Designing a nanobody against PilT

The target is the twitching motility protein PilT from Bacillota, or possibly a single domain of it. The site combines a helical surface bearing charged and nonpolar side chains with neighbouring, largely hydrophobic strands.

Target sequence: MVKFIVGEKGTGKTKMMISMANEASKASKGHVVYIDRDKNHMYDLDRSLRFINAGDFQIENLKAFYGFLCGVISQNFDIETIFIDGIKVISDAEEECLKQFVENLENLNKKFEVDFIVSMSRNPNNVPEFLKSYF

Starting nanobody (VHH): EVQLLESGGGEVQPGGSLRLSCAASGFIVDESILHWYRQAPGKQREWVSTIVFGILELYASSVKGRFTISRDNAKNTLYLQMSSLRAEDTAVYYCAKRATTDPADREPGYWGQGTLVTVKP

Predicted structure:
């Protein structure tokens, strides 16, 4: 599945993401990846979960971030779920770029059986209509 | 005031199906982390399935593909649809709730009284 957790800053999205990631890590015994912009939340996450600080890699747009995800998956085909939290290029994306990115995630999900749960810092009433089916 | 009331247990033949229900009160199921656990005679309680915020569904490897966790938000009720039942699935089944959604809180804080599922040998 591909799922978006959309809400403005301070609405508890990161807490939800961490809780889901920790539960998923228990079930899959370390086949879970959590991608964040920085290391601020790393210590709240289960030790068996693989944490990736995307801020280390200067990812400037959604096309680059998609390539980054492909690299993560190619390194470990046992990954079952990827949580994507706090990534500014996603939250700031224009509709056309966001639509392509979501189609790319669906293709990765189909081919590699990897689920994606993505946080997005936006008003849920001010997002492209196509995205609402992923809530 | 949190309450969890299981129902739907019973006796069934191997390969049969049952649907367990957990009527919840004192909280909203879609704002919670909810579990099914089971305990066979003489064994430790084992995790079966979890639903997180009505979004993420997780299963123990022993039941994956045979059991489905779900909820009805209007009825504030958690379900476990069990199919292809085996003798090893015989247990008392419990629904359980995390006391908080705090990532540091890893154990259920509230438990139902349980419902017995017996799969005949």
């Amino acid at each position: 599945m591909v799922k978006f957790i959309v809400g403005e800053k301070g609405t508890g999205k990161t807490k939800m993401m961490i809780s889901m990631a920790n539960e998923a890590s228990k079930a899959s015994k370390g086949h879970v990846v959590y991608i964040d912009r920085d290391k601020n939340h790393m210590y709240d996450l289960d030790r068996s979960l693989r944490f990736i600080n995307a801020g280390d890699f200067q990812i400037e747009n959604l096309k680059a971030f998609y390539g980054f995800l492909c690299g993560v998956i190619s390194q470990n085909f046992d990954i079952e779920t990827i949580f994507i939290d706090g990534i500014k290029v996603i939250s700031d994306a224009e509709e056309e770029c966001l639509k392509q990115f979501v189609e790319n995630l669906e293709n990765l999900n189909k081919k590699f059986e990897v689920d994606f749960i993505v946080s997005m810092s936006r008003n849920p009433n001010n997002v492209p209509e196509f995205l609402k089916s992923y809530f | 005031e949190v309450q969890l009331l299981e129902s739907g247990g019973g006796e069934v033949q191997p390969g049969g199906s049952l649907r367990l229900s957990c009527a919840a009160s004192g909280f909203i199921v879609d704002e919670s982390i909810l579990h099914w656990y089971r305990q066979a005679p003489g064994k430790q309680r084992e995790w079966v399935s979890t639903i997180v915020f009505g979004i993420l569904e997780l299963y123990a490897s022993s039941v994956k593909g045979r059991f489905t966790i779900s909820r009805d938000n209007a009825k504030n009720t958690l379900y476990l649809q069990m199919s292809s039942l085996r003798a090893e699935d015989t247990a008392v089944y419990y629904c359980a709730k995390r006391a908080t959604t705090d990532p540091a809180d890893r154990e259920p804080g509230y438990w139902g009284q349980g419902t017995l599922v017996t799969v005949k040998p």

All structures and binding effects here are computed, and none has been measured. Residues are numbered sequentially along each chain, not by an antibody scheme. Each variant is built on and compared with the reference, the best design so far, and only a mutation that improves on it is carried forward.

1. Does I55F leave the target more firmly bound in the model than the starting design does? Prediction: No, less firmly. In the binder's CDR2, I55 rests against target I5 and M20. Phenylalanine keeps both, reaches target K3, F4 and F135, and adds a backbone hydrogen bond to K3. These contacts do not explain the loss, but they show that touching more of the target need not help.

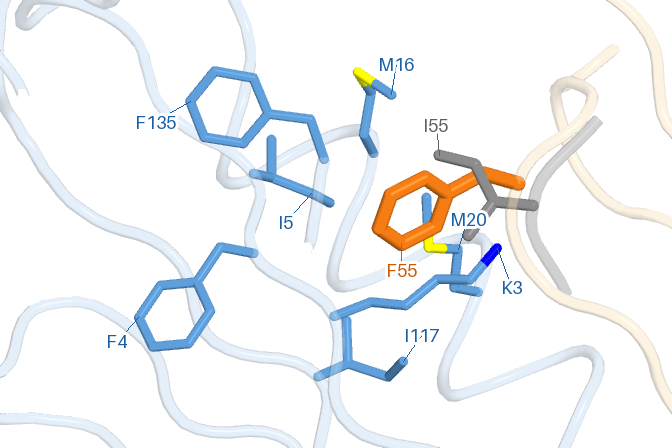
I55F is shown with the old side chain gray, the new one orange, and target residues including K3, I5 and M20 blue. The close-ups each come from a single predicted structure, whose polar contacts are dashed; the text follows the consensus of the predictions, so the two can differ.

2. Is the T101E variant expected to bind better than the reference, worse, or the same? Prediction: About the same. T101 in the binder's CDR3 makes a backbone hydrogen bond to target S19, whereas glutamate only grazes target K15 and S19. No salt bridge forms with the lysine, and the original bond seems dispensable.

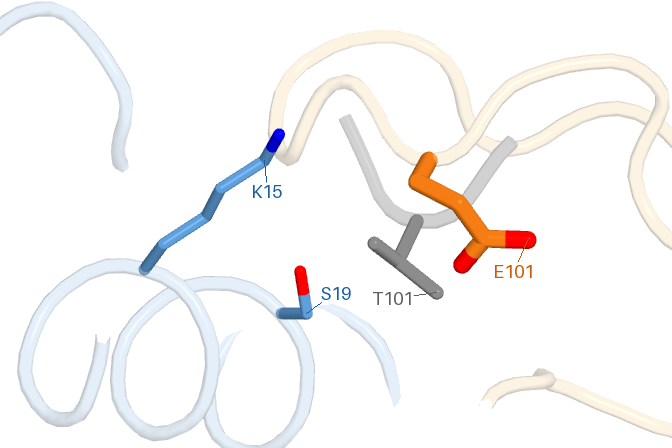
T101E is shown beside target K15 and S19.

3. Assume F53R is introduced. Is binding predicted to drop? Prediction: Yes, it drops. The CDR2 phenylalanine lies across target M16, S19 and M20, and arginine retains only M16. A charged side chain is probably a poor substitute for a ring against two methionines, even with new contacts elsewhere, such as binder T50 against target E23.

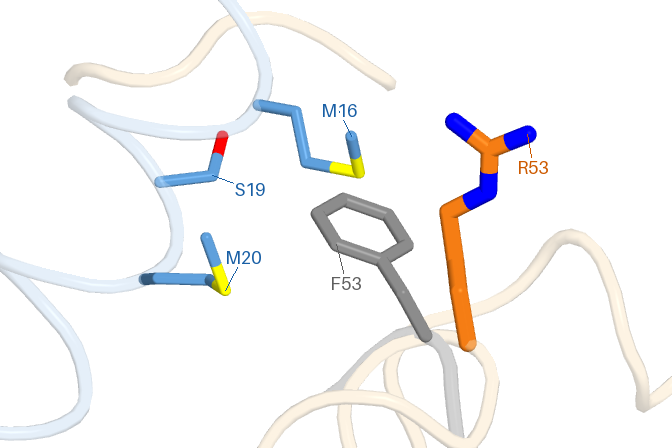
F53R is shown with target M16, S19 and M20.

4. Can L58F be regarded as beneficial for modelled binding? Prediction: No, it is detrimental. Both side chains at this CDR2 position meet target E23, A24 and A27. Nearby, binder L56 gains target M1 and F83 while binder I55 loses target M20, so the larger ring may unsettle the loop's packing.

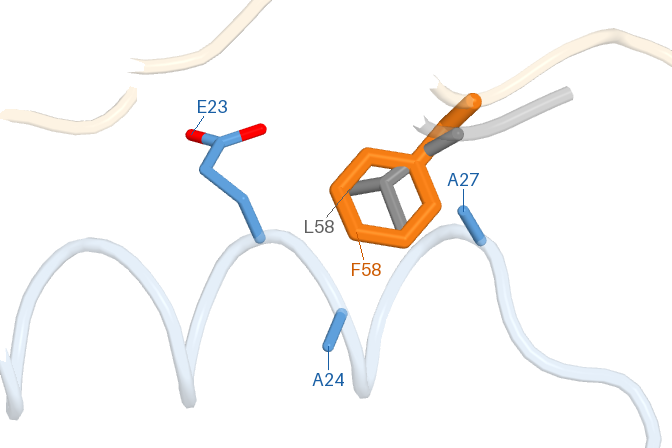
L58F is shown against target E23, A24 and A27.

5. Is the target expected to be held more firmly with L58T? Prediction: No, about as firmly. Threonine keeps only target A27, but binder T50 takes up target E23 and binder L56 takes up target A24. Neighbours appear to cover what the smaller side chain gives up.

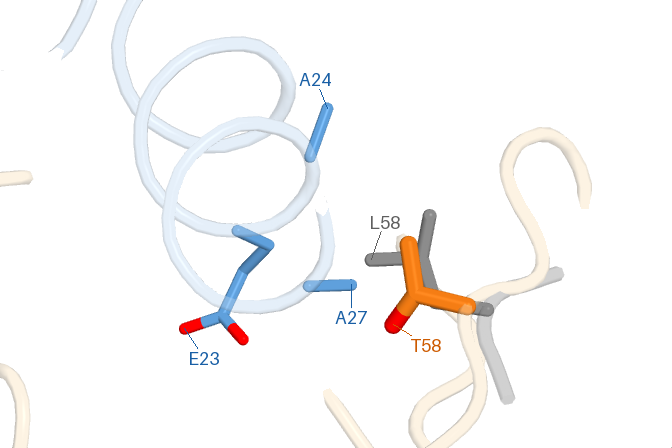
L58T is shown against target E23, A24 and A27.

6. Is predicted binding better, worse or the same with D102I? Prediction: Worse. The CDR3 aspartate only brushes target K15, and isoleucine makes no lasting contact. So slight a contact explains little, though the mutation may remove a loose attraction to the lysine or expose a greasy side chain to water.

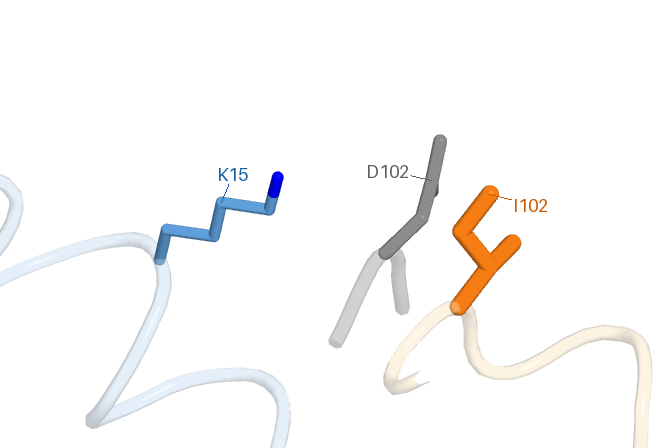
D102I is shown near target K15.

7. Suppose the binder carries L56W. Does computed binding fall? Prediction: Yes, it falls sharply. L56 in CDR2 sits against target M20. With tryptophan the complex cannot be placed reliably, so there are no new contacts to interpret. The bulky indole may simply not fit.

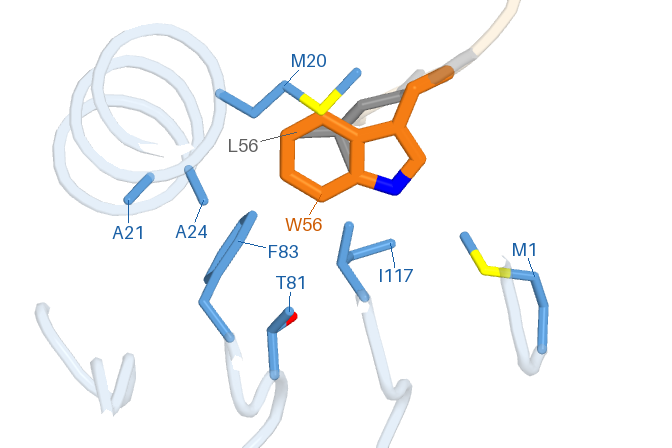
L56W is shown among target residues including M20, A24, F83 and I117.

8. Does L56I count as beneficial for predicted engagement of the target? Prediction: No, it is inconsequential. Isoleucine preserves the contact with target M20 and adds target I117. Taken with the tryptophan result, this suggests that the position accepts a medium aliphatic side chain with either branching pattern.

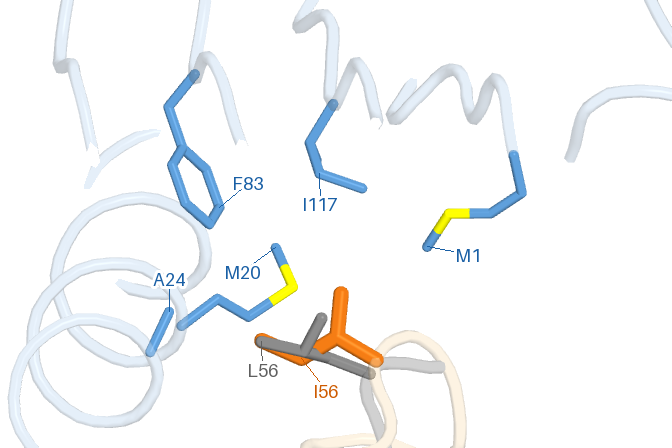
L56I is shown among target residues including M20, F83 and I117.

9. Would L58H give a firmer modelled hold than the reference has? Prediction: No, a weaker one. Like leucine, histidine touches target E23, A24 and A27, and as with L58F, binder L56 gains target M1 and F83. Two chemically different rings both lose, which points to shape more than polarity.

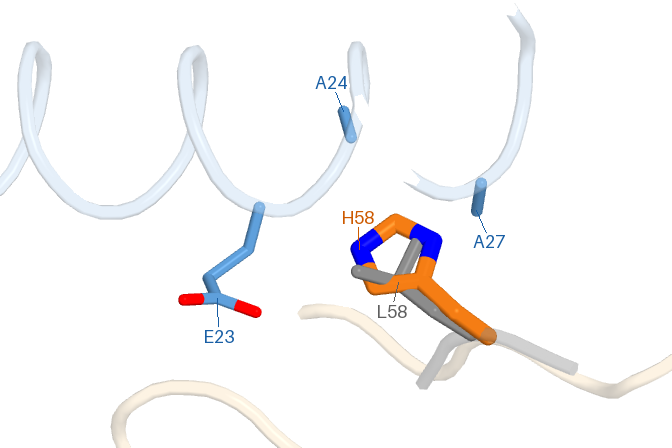
L58H is shown against target E23, A24 and A27.

10. How does I33R compare with the reference in predicted binding: better, worse or the same? Prediction: Better. The CDR1 isoleucine leans on target E23 without answering its charge. Arginine keeps that packing and adds a salt bridge, the likely source of the gain. In the binder's CDR3, T101 gains a hydrogen bond to target K15, while P103 gains contact with target S19 and a backbone hydrogen bond to target N22. I33R joins the reference.

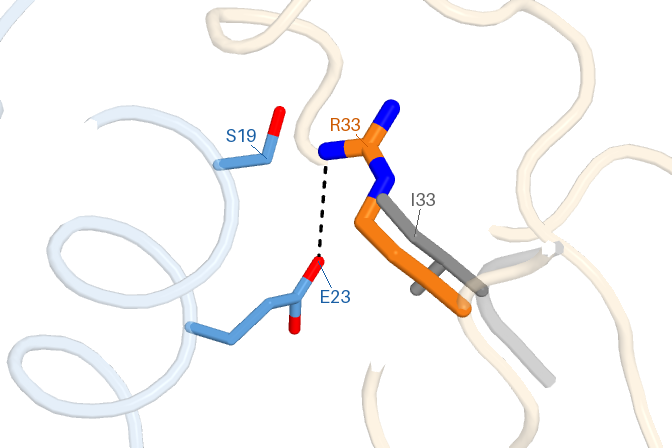
I33R is shown with target S19 and E23.

11. If R106T is introduced, is binding expected to drop? Prediction: No, it rises. The CDR3 arginine lies against target K26 and forms a salt bridge with target D46, while threonine keeps only K26. Removing a positive charge beside that lysine may outweigh the lost bridge, though the contacts alone do not establish this. The reference becomes I33R+R106T.

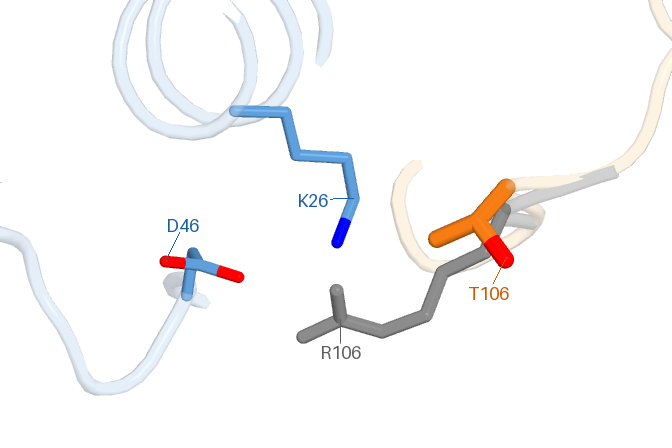
R106T is shown with target K26 and D46.

12. Can P103H be considered helpful to computed binding? Prediction: No, it is strongly detrimental. The binder's proline nestles against target K15, I18 and S19, with a backbone hydrogen bond to N22. Histidine loses I18 and N22, and binder T101 loses its bond to target K15. The larger, polar ring probably cannot sit as snugly on the helix.

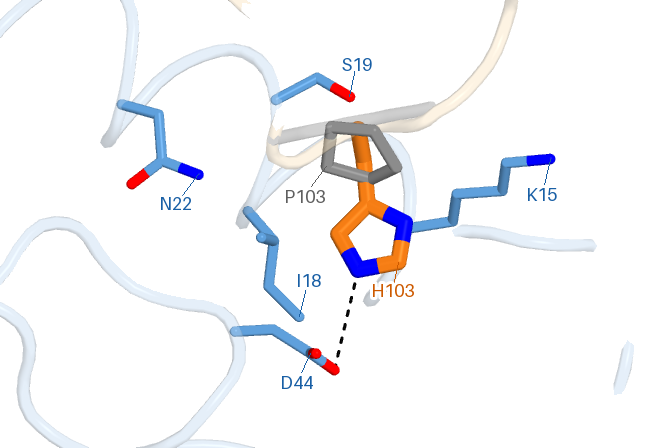
P103H is shown with target K15, I18, S19, N22 and D44.

13. Does R98F leave the target more firmly bound in the model? Prediction: No, far less firmly. The CDR3 arginine forms a salt bridge with target E23, which phenylalanine hardly reaches, and the bond from binder T101 to target K15 also disappears. The likely cost is that a nonpolar ring offers the carboxylate no polar partner.

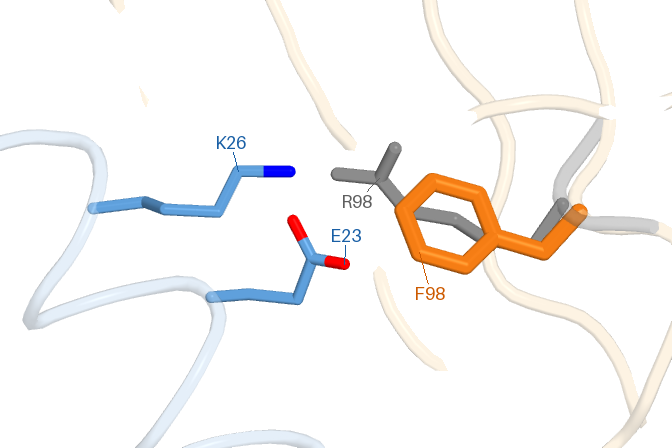
R98F is shown with target E23 and K26.

14. Is the T101W variant predicted to be a better, worse or equal binder? Prediction: Worse. In the current reference, the binder's threonine hydrogen-bonds to target K15, whereas tryptophan merely skims it. Since glutamate is tolerated here in the starting design, the trouble may be bulk as well as the lost bond.

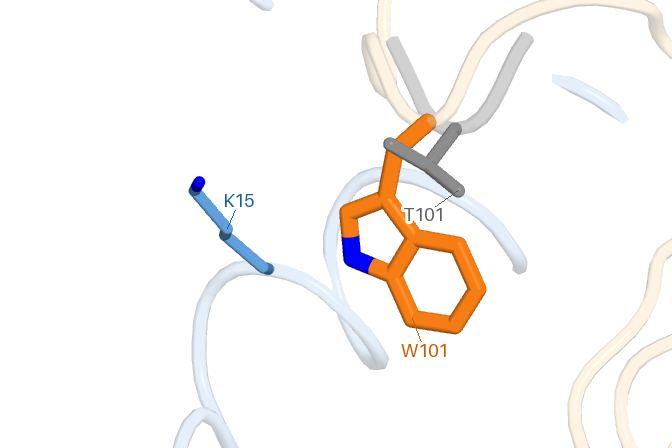
T101W is shown near target K15.

15. Assume P103L is made. Does modelled binding decline? Prediction: No, it stays about level. Leucine gives up proline's contacts with target K15, I18, S19 and N22, and binder T101 and T106 let go of target K15 and K26, respectively. Binder A104, however, settles against target N22, E23 and K26, so a rearranged loop appears to compensate. The reference keeps proline.

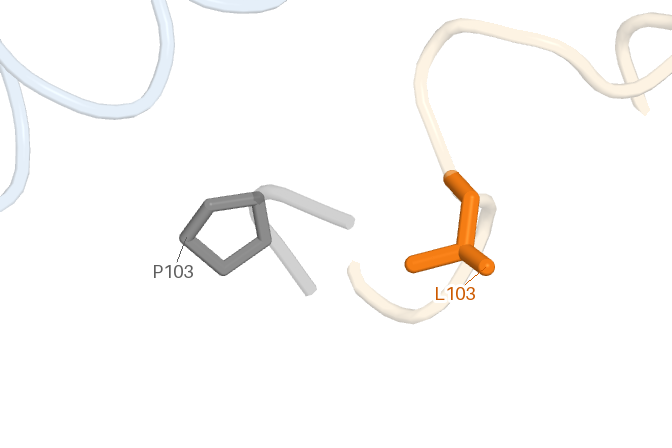
P103L is shown with the old binder laid onto the new pose and no target residue near enough to draw.

16. Can R98N be regarded as beneficial for predicted engagement? Prediction: Yes, it is beneficial. The salt bridge to target E23 becomes a hydrogen bond, and binder T106 gains contact with target N22 and E23. With binder R33 already pairing with that glutamate, a small neutral donor may satisfy it with less crowding of positive charge. R98N is carried forward.

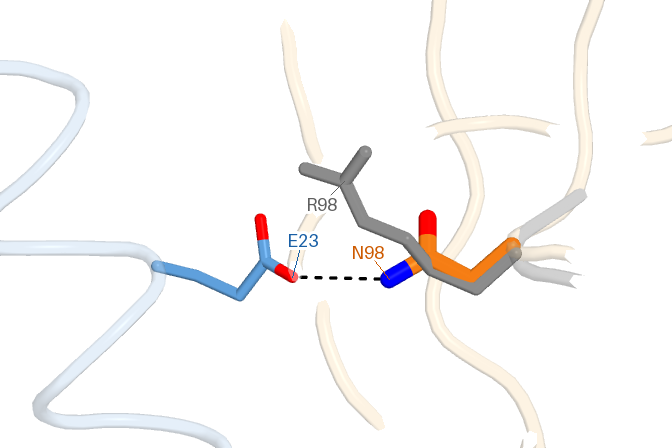
R98N is shown beside target E23.

17. Is N98H expected to hold the target more firmly than the reference does? Prediction: No, less firmly. Asparagine and histidine both hydrogen-bond to target E23, so the contacts leave the difference unexplained. The ring may be harder to accommodate than the compact amide.

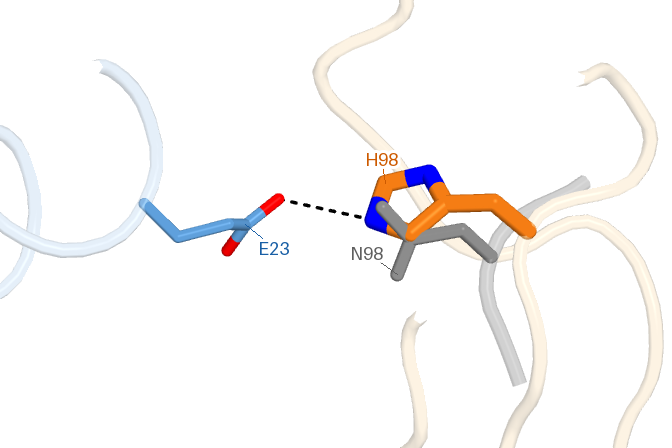
N98H is shown beside target E23.

The best design overall is I33R+R98N+R106T. It is predicted to bind far better than the starting nanobody, and its interface is modelled with confidence.

Final sequence: EVQLLESGGGEVQPGGSLRLSCAASGFIVDESRLHWYRQAPGKQREWVSTIVFGILELYASSVKGRFTISRDNAKNTLYLQMSSLRAEDTAVYYCAKNATTDPADTEPGYWGQGTLVTVKP

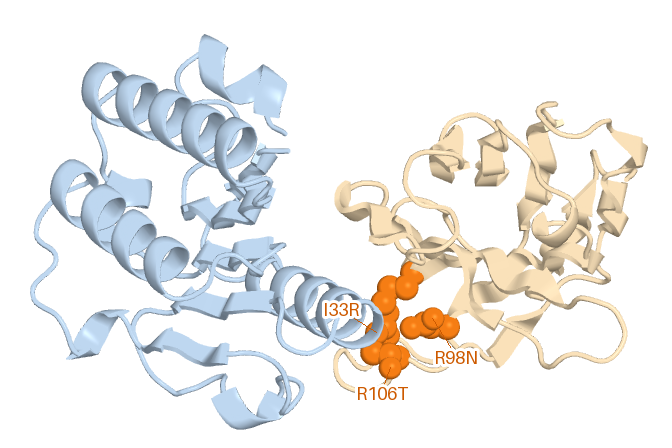
The final complex is shown with the target pale blue, the binder pale orange, and the side chains of I33R+R98N+R106T as orange spheres.

The predictions favor a binder that gives target E23 polar partners: arginine at binder position 33 for a salt bridge, and asparagine at 98 for a hydrogen bond. Beside target K26, which pairs with binder E107 in the final complex, they prefer threonine to arginine at 106. Proline at binder position 103 suits the helix around target I18, although leucine does about as well with a different set of contacts.

Around target M20 and A27, the predictions favor nonpolar packing, with the binder's phenylalanine kept at 53, isoleucine at 55, leucine or isoleucine at 56, and leucine or the smaller threonine at 58. Binder W47 and V52 also cover this patch but are untested. The changes to avoid are arginine at 53, isoleucine in place of aspartate at 102, and new aromatic rings at 55, 56, 58, 98, 101 and 103, where every one tried lowers predicted binding.